The target is a zinc-ribbon domain-containing protein from Bacillales.

Target sequence: MTQTNDKLTCIKCGFEPEYESAEFCMNCGYELDSNYCTNDHCMSRNNGERIPLPSYACFCDGCGSESTYYLDGFISPSNVDRN

Starting antibody Fv, with heavy and light chains each numbered sequentially: VH: QVQLVQSGAEVKKPGSSVKVSCKASGGSLSNHTVSWVRQAPGQGLEWMGWILQFFGSTNYAQKFQGRVIITADESSNTAYMELNSLKSEDTAVYYCAKKAAVVLDSSGRQTPGSTYIWGQGTMVTVSS VL: DIVLTQTPLSLPVSLGDQASISCRSSQSLLLDGKTNNLHWYLQKPGQSPKLLIYKASNRASGVPDRFSGSGSGTDFTLKISRVEAEDLGVYFCSQRGPSRRLTFGAGTKLELK

A model of the two together, with the target as the first chain:
């Protein structure tokens, strides 16, 4: 199954890039990045390509491994309210 | 356009440390990954690691983990690479580099005009 | 980390020759089925590397059309249709992978016979 990527946002200011090829955020100048699963084994379910993750994901929803954004210190898990 | 100017050549003894500086002009480094890359004489390039000062994050190549410390000083717009426990095989030219600004192509899309801006290089010689 | 393997490591030529340099990656560099994150640089003696080709096949600004890049996934090629004296130097491939980790090929020295 091909996993589609959600829109990626600038991790500094939240601005959504207008182009896939953008290298820098138009709003704040931050160097744009993409978030990926760090588990090489997940590549087999994506035709040998790295699994893209949403900008907010600290862990891969397919295998539970850390994301690149989490390991690089850009994001951290947050608590969710339980009702 | 950002320009990166590095500190001058150094001669060091085995077992000592070296700290190379990389000062930027024409733009701030704080929102950009600054990478350090070295090239031993007659050899290829080796990536050592990067710093992204805004998040306080560093990432080091496994070969240099435990020996390299990359830092930055926002007030001076300068990044630093310190390599400890020097050996003769650490003799190399050390470069800092950052991503260059993009330009618009003929269709109006942003494209890289140059992928990286490189410092001029710093020769570090380790000899007894 | 991703390993890039270049061949040949030395490429003696005469001016006017065609030159061809290979770069193979230990992992696919194809992103989203579309973009190959592989770049080519030329480094002349005493200079910093300069970008020639980005994303496998796109010439950087100011690069002559005698330079071309091709390939996808794990196998990439740089070609020079007619070598000129200014083209001599060391060519290397590079990639910037997940977590912005860079790796480089060992380089191919393009030199006169």
């Amino acid at each position: 199954m091909t996993q589609t990527n959600d829109k990626l946002t600038c991790i500094k200011c939240g601005f959504e890039p207008e182009y896939e090829s953008a290298e820098f955020c138009m709003n704040c100048g931050y160097e744009l990045d993409s978030n990926y699963c760090t588990n090489d084994h997940c590549m087999s379910r994506n035709n040998g390509e790295r699994i893209p993750l949403p900008s907010y994901a600290c862990f891969c929803d397919g295998c539970g491994s850390e994301s690149t954004y989490y390991l690089d210190g850009f994001i951290s898990p947050s608590n969710v309210d339980r009702n | 356009q950002v320009q990166l100017v590095q500190s001058g050549a150094e001669v060091k003894k085995p077992g000592s440390s070296v700290k190379v500086s990389c000062k930027a002009s024409g733009g701030s480094l704080s929102n950009h990954t600054v990478s350090w890359v070295r090239q031993a004489p007659g050899q290829g390039l080796e990536w050592m690691g990067w710093i992204l000062q805004f998040f306080g994050s560093t990432n080091y190549a496994q070969k240099f983990q435990g020996r390299v410390i990359i830092t930055a000083d926002e007030s001076s717009n300068t990044a630093y690479m310190e390599l400890n426990s020097l050996k003769s095989e650490d003799t190399a030219v050390y470069y800092c580099a950052k991503k260059a600004a993009v330009v618009l192509d003929s269709s109006g899309r942003q494209t890289p005009g140059s992928t990286y801006i490189w410092g001029q290089g710093t020769m570090v010689t380790v000899s007894s | 980390d991703i390993v890039l393997t270049q061949t040949p490591l030395s490429l003696p030529v005469s001016l006017g020759d065609q030159a061809s340099i290979s770069c193979r990656s230990s992992q696919s560099l194809l992103l989203d089925g579309k973009t190959n994150n592989l770049h080519w640089y030329l480094q002349k003696p005493g200079q910093s590397p300069k970008l020639l080709i980005y994303k496998a096949s796109n010439r950087a600004s100011g690069v002559p059309d005698r330079f071309s890049g091709s390939g996808s996934g794990t196998d990439f090629t740089l070609k020079i249709s007619r070598v000129e004296a200014e083209d001599l130097g060391v060519y290397f491939c590079s990639q910037r992978g997940p977590s912005r980790r860079l790796t480089f090929g060992a380089g191919t020295k393009l030199e006169l016979k």

All structures and binding outcomes here come from computation, and none has been measured.

When heavy Phe55Met and light Gly33Asn are introduced into the starting design, predicted binding is weakened. Heavy Phe55, in CDR-H2, rests against target Ile11, Tyr30 and Phe74, while the light Gly33 backbone in CDR-L1 hydrogen-bonds to target Glu49. The mutant has no reliable placement on the target. Flexible methionine may cover that hydrophobic patch less well than a ring, but either swap could be responsible.

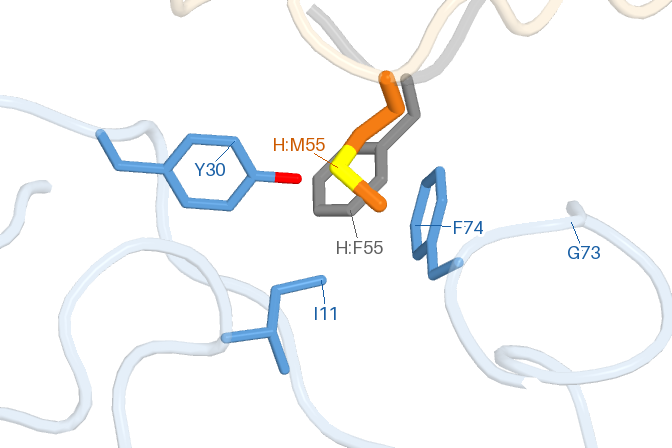
Heavy Phe55Met near target Ile11, Tyr30 and Phe74, with the old side chain gray, the new one orange and target residues blue. These views use one predicted model apiece and draw its polar contacts as dashes; a bond that most other predictions lack is treated as absent in the text.

Heavy Lys99Gly appears detrimental to predicted binding. This CDR-H3 lysine forms a salt bridge with target Glu23 and lies against target Glu31. Glycine removes both charge and reach, which probably explains why no dependable complex emerges.

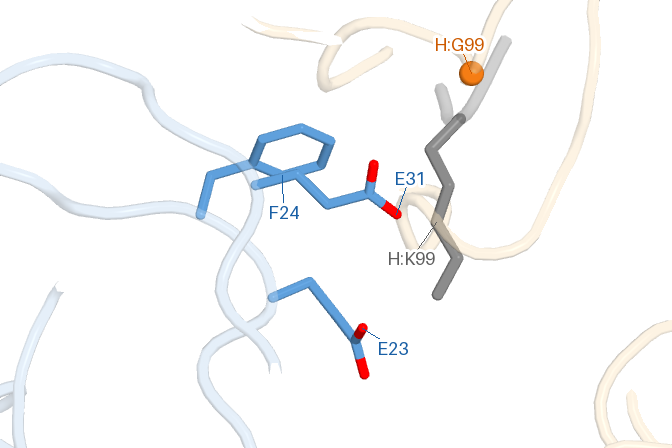
Heavy Lys99Gly beside target Glu23, Phe24 and Glu31.

The complex bearing light Ser99Asp is likely looser than with the working design, still the starting sequence. The CDR-L3 serine hydrogen-bonds to Asp72 on a target helix, whereas aspartate hardly reaches it, plausibly because the like charges repel. Neighboring light Arg100 also gives up its bonds to target Glu31 and turns to target Asp72 and Phe74.

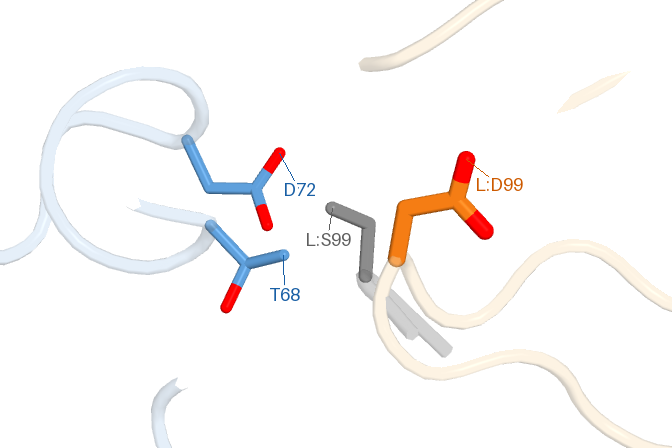
Light Ser99Asp beside target Thr68 and Asp72.

Comparing heavy Leu52Phe plus heavy Pro112Leu with the working design, the predicted advantage goes to the working design. Phenylalanine keeps the leucine's contacts with target Tyr30 and Phe74, and heavy position 112 only grazes target Glu23 either way. Heavy Trp50 picks up target Phe74, but heavy Asn31 loses its hydrogen bond to target Lys12. These shifts do not single out either swap.

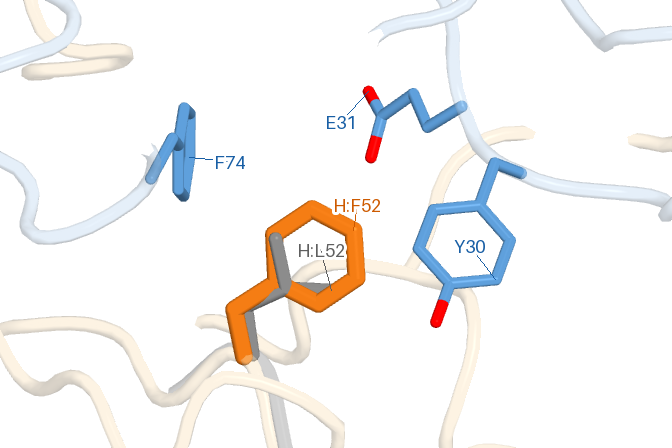
Heavy Leu52Phe near target Tyr30, Glu31 and Phe74.

Together, light Gly33Thr and light Ser99Asn give a modelled affinity that is compromised. Threonine preserves the backbone bond to target Glu49, but asparagine sits against target Thr68 and drops the serine's bond to target Asp72. Light Arg100 again loses its salt bridge to target Glu31. The echo of Ser99Asp suggests that a small hydroxyl fits best here, although threonine may share the blame.

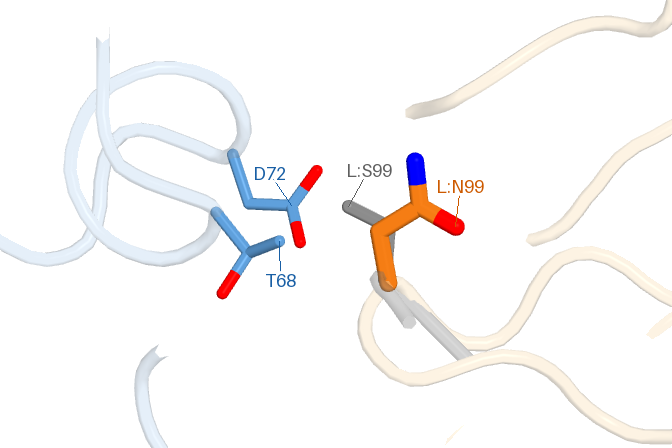
Light Ser99Asn beside target Thr68 and Asp72.

With heavy Phe54Ile and heavy Gly108Asn, predicted binding is essentially unchanged. Isoleucine lies against target Lys12 just as phenylalanine does, so a nonpolar side chain may be enough there. Heavy position 108, in CDR-H3, makes no lasting contact in either form. The working design stays as it is.

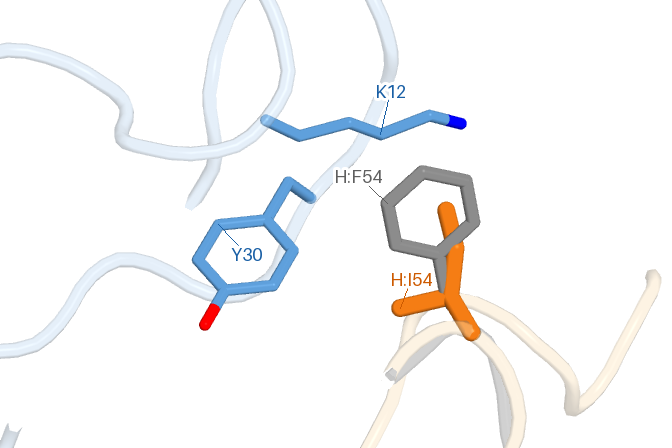
Heavy Phe54Ile near target Lys12 and Tyr30.

Light Leu31Ile appears inconsequential for computed binding and is not kept. Both isomers merely brush target Tyr36 and Glu49, so reshaping this CDR-L1 side chain presumably has little to gain or lose.

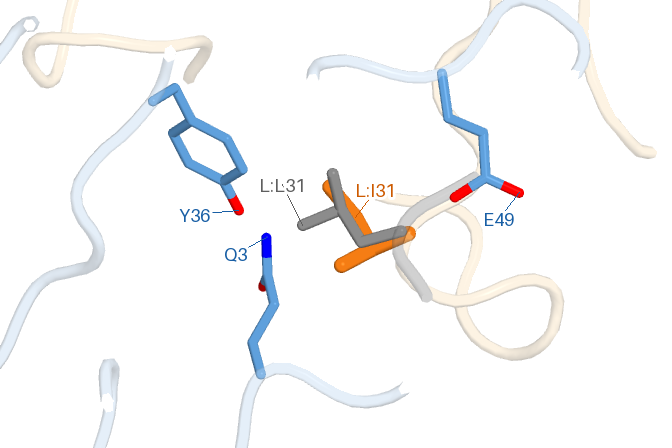
Light Leu31Ile with target Gln3, Tyr36 and Glu49.

The mutant bearing heavy Phe55Thr and light Pro98Val likely forms a looser complex than the working design. It alters both the ring on target Ile11, Tyr30 and Phe74 and the CDR-L3 proline against target Arg50, and no convincing bound arrangement results. Threonine is probably too small for the patch, but losing proline's rigidity could also matter.

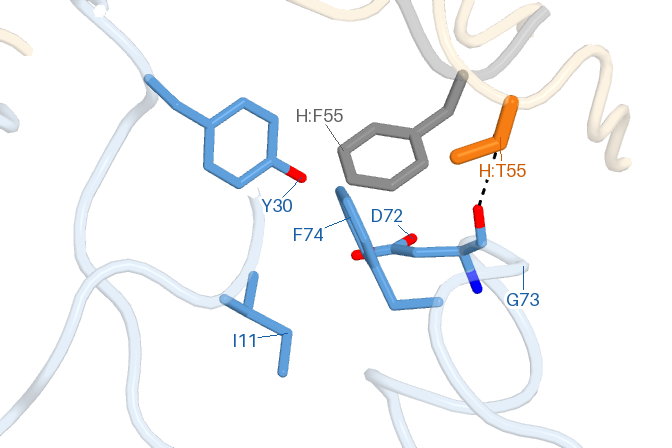
Heavy Phe55Thr near target Ile11, Tyr30, Asp72 and Phe74.

Heavy Lys99Arg against the working design is a predicted tie, so lysine stays. Arginine keeps the salt bridge to target Glu23 and adds one to target Glu31, while heavy Thr33 loses a hydrogen bond to that same glutamate, perhaps cancelling the gain. Taken with the glycine result, this suggests the position needs a long, positive side chain.

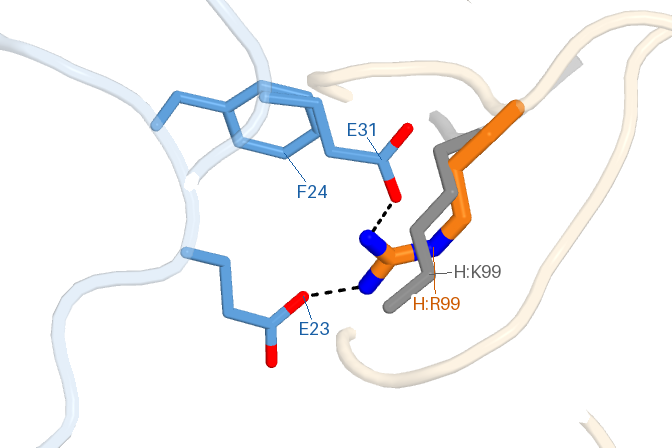
Heavy Lys99Arg beside target Glu23, Phe24 and Glu31.

Introduced together, light Leu31Asp and light Gly33Arg give a predicted affinity that is improved. Aspartate only skims target Tyr36. Arginine trades the glycine's backbone bond to target Glu49 for hydrogen bonds to the backbones of target Glu20 and Asp33, and also lies along Glu20. Heavy Asn31 and His32 gain contacts with target Gly29, though heavy Thr33 loses a bond to target Glu31. A long hydrogen-bond donor plausibly suits these acidic loops, but neither swap is tested alone. Both enter the working design.

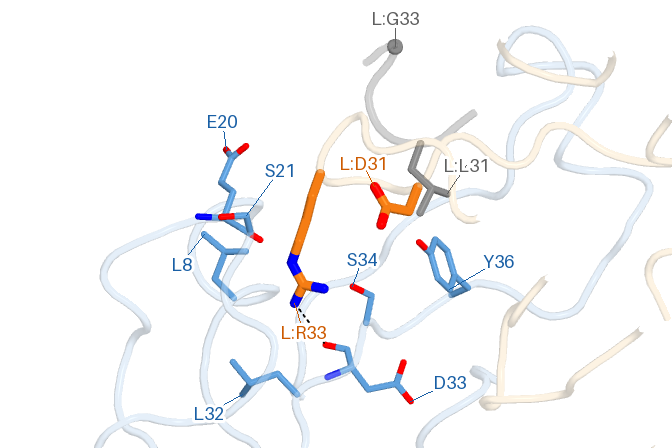
Light Gly33Arg and Leu31Asp near target Glu20, Asp33 and Tyr36, with the old binder laid onto the new pose.

When heavy Phe55Trp is introduced into this working design, predicted binding is improved. Tryptophan retains target Ile11, Tyr30 and Phe74, extends to Lys12 and hydrogen-bonds to Tyr30. The indole offers a broader face and an NH donor that phenylalanine lacks, which likely explains the gain. The swap is carried forward.

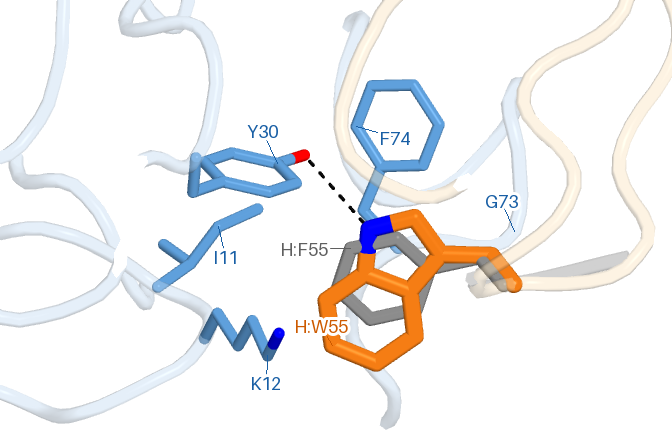
Heavy Phe55Trp among target Ile11, Lys12, Tyr30 and Phe74.

Heavy Ala101Trp with light Ser28Tyr appears neutral for modelled binding. Despite its bulk, the tryptophan reaches target Phe24 no better than alanine. The tyrosine does settle against target Glu49, which serine only grazes, but with no evident benefit. Neither is kept.

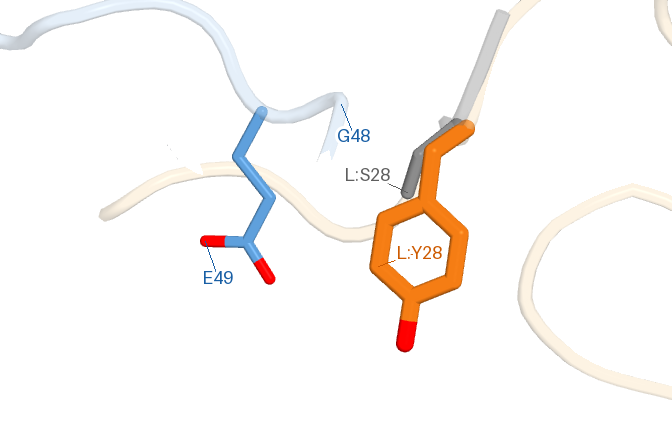
Light Ser28Tyr near target Gly48 and Glu49.

The complex bearing light Arg100Lys is likely far looser than with the working design. Arginine forms salt bridges with target Glu31 and Asp33 and hydrogen-bonds to the Glu31 backbone, whereas the mutant cannot be placed with confidence. Since lysine keeps the charge, the missing feature is probably the flat guanidinium group, which can donate to several acceptors at once.

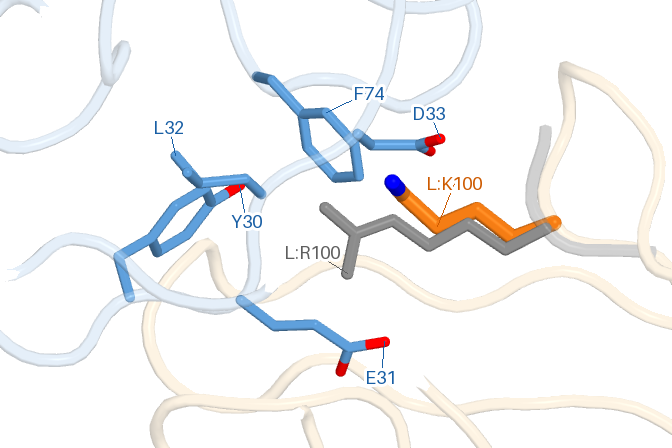
Light Arg100Lys near target Tyr30, Glu31 and Asp33, with the mutant laid onto the earlier design's pose.

Between light Lys55Leu and the working design, the prediction favors the working design by a wide margin. This CDR-L2 lysine forms a salt bridge with target Glu23, which leucine cannot do, and no trustworthy complex is found. That glutamate seems to need a positive partner from each chain.

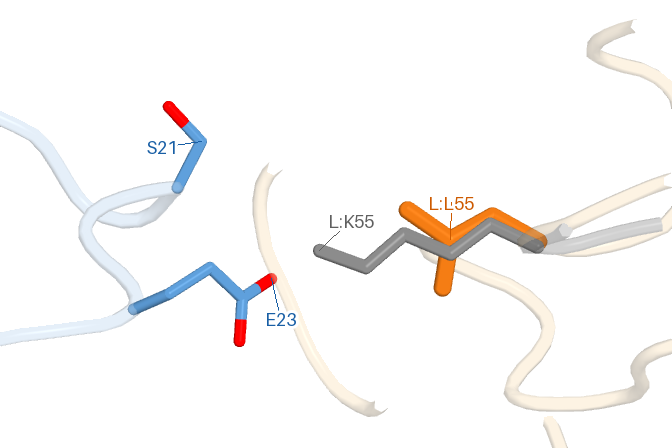
Light Lys55Leu near target Ser21 and Glu23, with the mutant laid onto the earlier design's pose.

Heavy Leu52Ile and light Leu29Trp together give an expected affinity that is improved. Isoleucine keeps target Phe74 but lets go of Tyr30. Tryptophan lies against target Tyr36 and Arg50, where leucine has no stable contact. Light Ser28 gains bonds to the backbones of target Gly48 and Arg50, and heavy Thr33 regains its bond to target Glu31, while light Asp32 loses bonds to target Ser34 and Tyr36. An indole suits aromatic and arginine neighbors, so it may be anchoring CDR-L1, though its contribution is not isolated. Both swaps are kept.

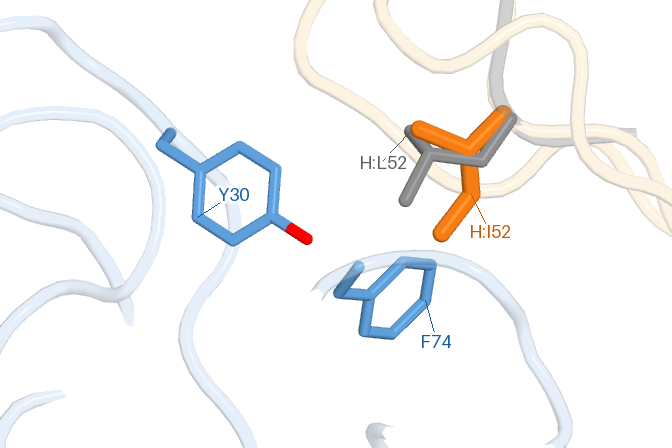
Heavy Leu52Ile beside target Tyr30 and Phe74.

The best design overall carries heavy Leu52Ile and Phe55Trp with light Leu29Trp, Leu31Asp and Gly33Arg. It has a confidently modelled interface and is predicted to bind far better than the start.

Final sequence: VH: QVQLVQSGAEVKKPGSSVKVSCKASGGSLSNHTVSWVRQAPGQGLEWMGWIIQFWGSTNYAQKFQGRVIITADESSNTAYMELNSLKSEDTAVYYCAKKAAVVLDSSGRQTPGSTYIWGQGTMVTVSS VL: DIVLTQTPLSLPVSLGDQASISCRSSQSWLDDRKTNNLHWYLQKPGQSPKLLIYKASNRASGVPDRFSGSGSGTDFTLKISRVEAEDLGVYFCSQRGPSRRLTFGAGTKLELK

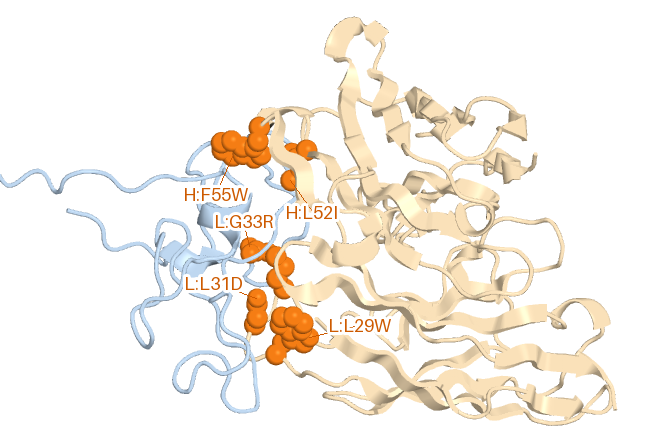
The final complex, with the target pale blue, the binder pale orange and side chains that differ from the start as orange spheres.

For this target, the predictions favor positive side chains facing its acidic loops: lysine or arginine at heavy 99 and lysine at light 55 for target Glu23, and specifically arginine at light 100 for target Glu31 and Asp33. They favor a large aromatic, best of all tryptophan, at heavy 55 over target Ile11, Tyr30 and Phe74, and serine at light 99 for target Asp72. In CDR-L1, light Trp29, Asp31 and Arg33 are favored, each on the evidence of a paired swap.

The predictions argue against removing those positive charges, shrinking heavy 55 or placing an acid beside target Asp72. Swaps at the fringe, such as heavy 101 and 108, show no predicted gain.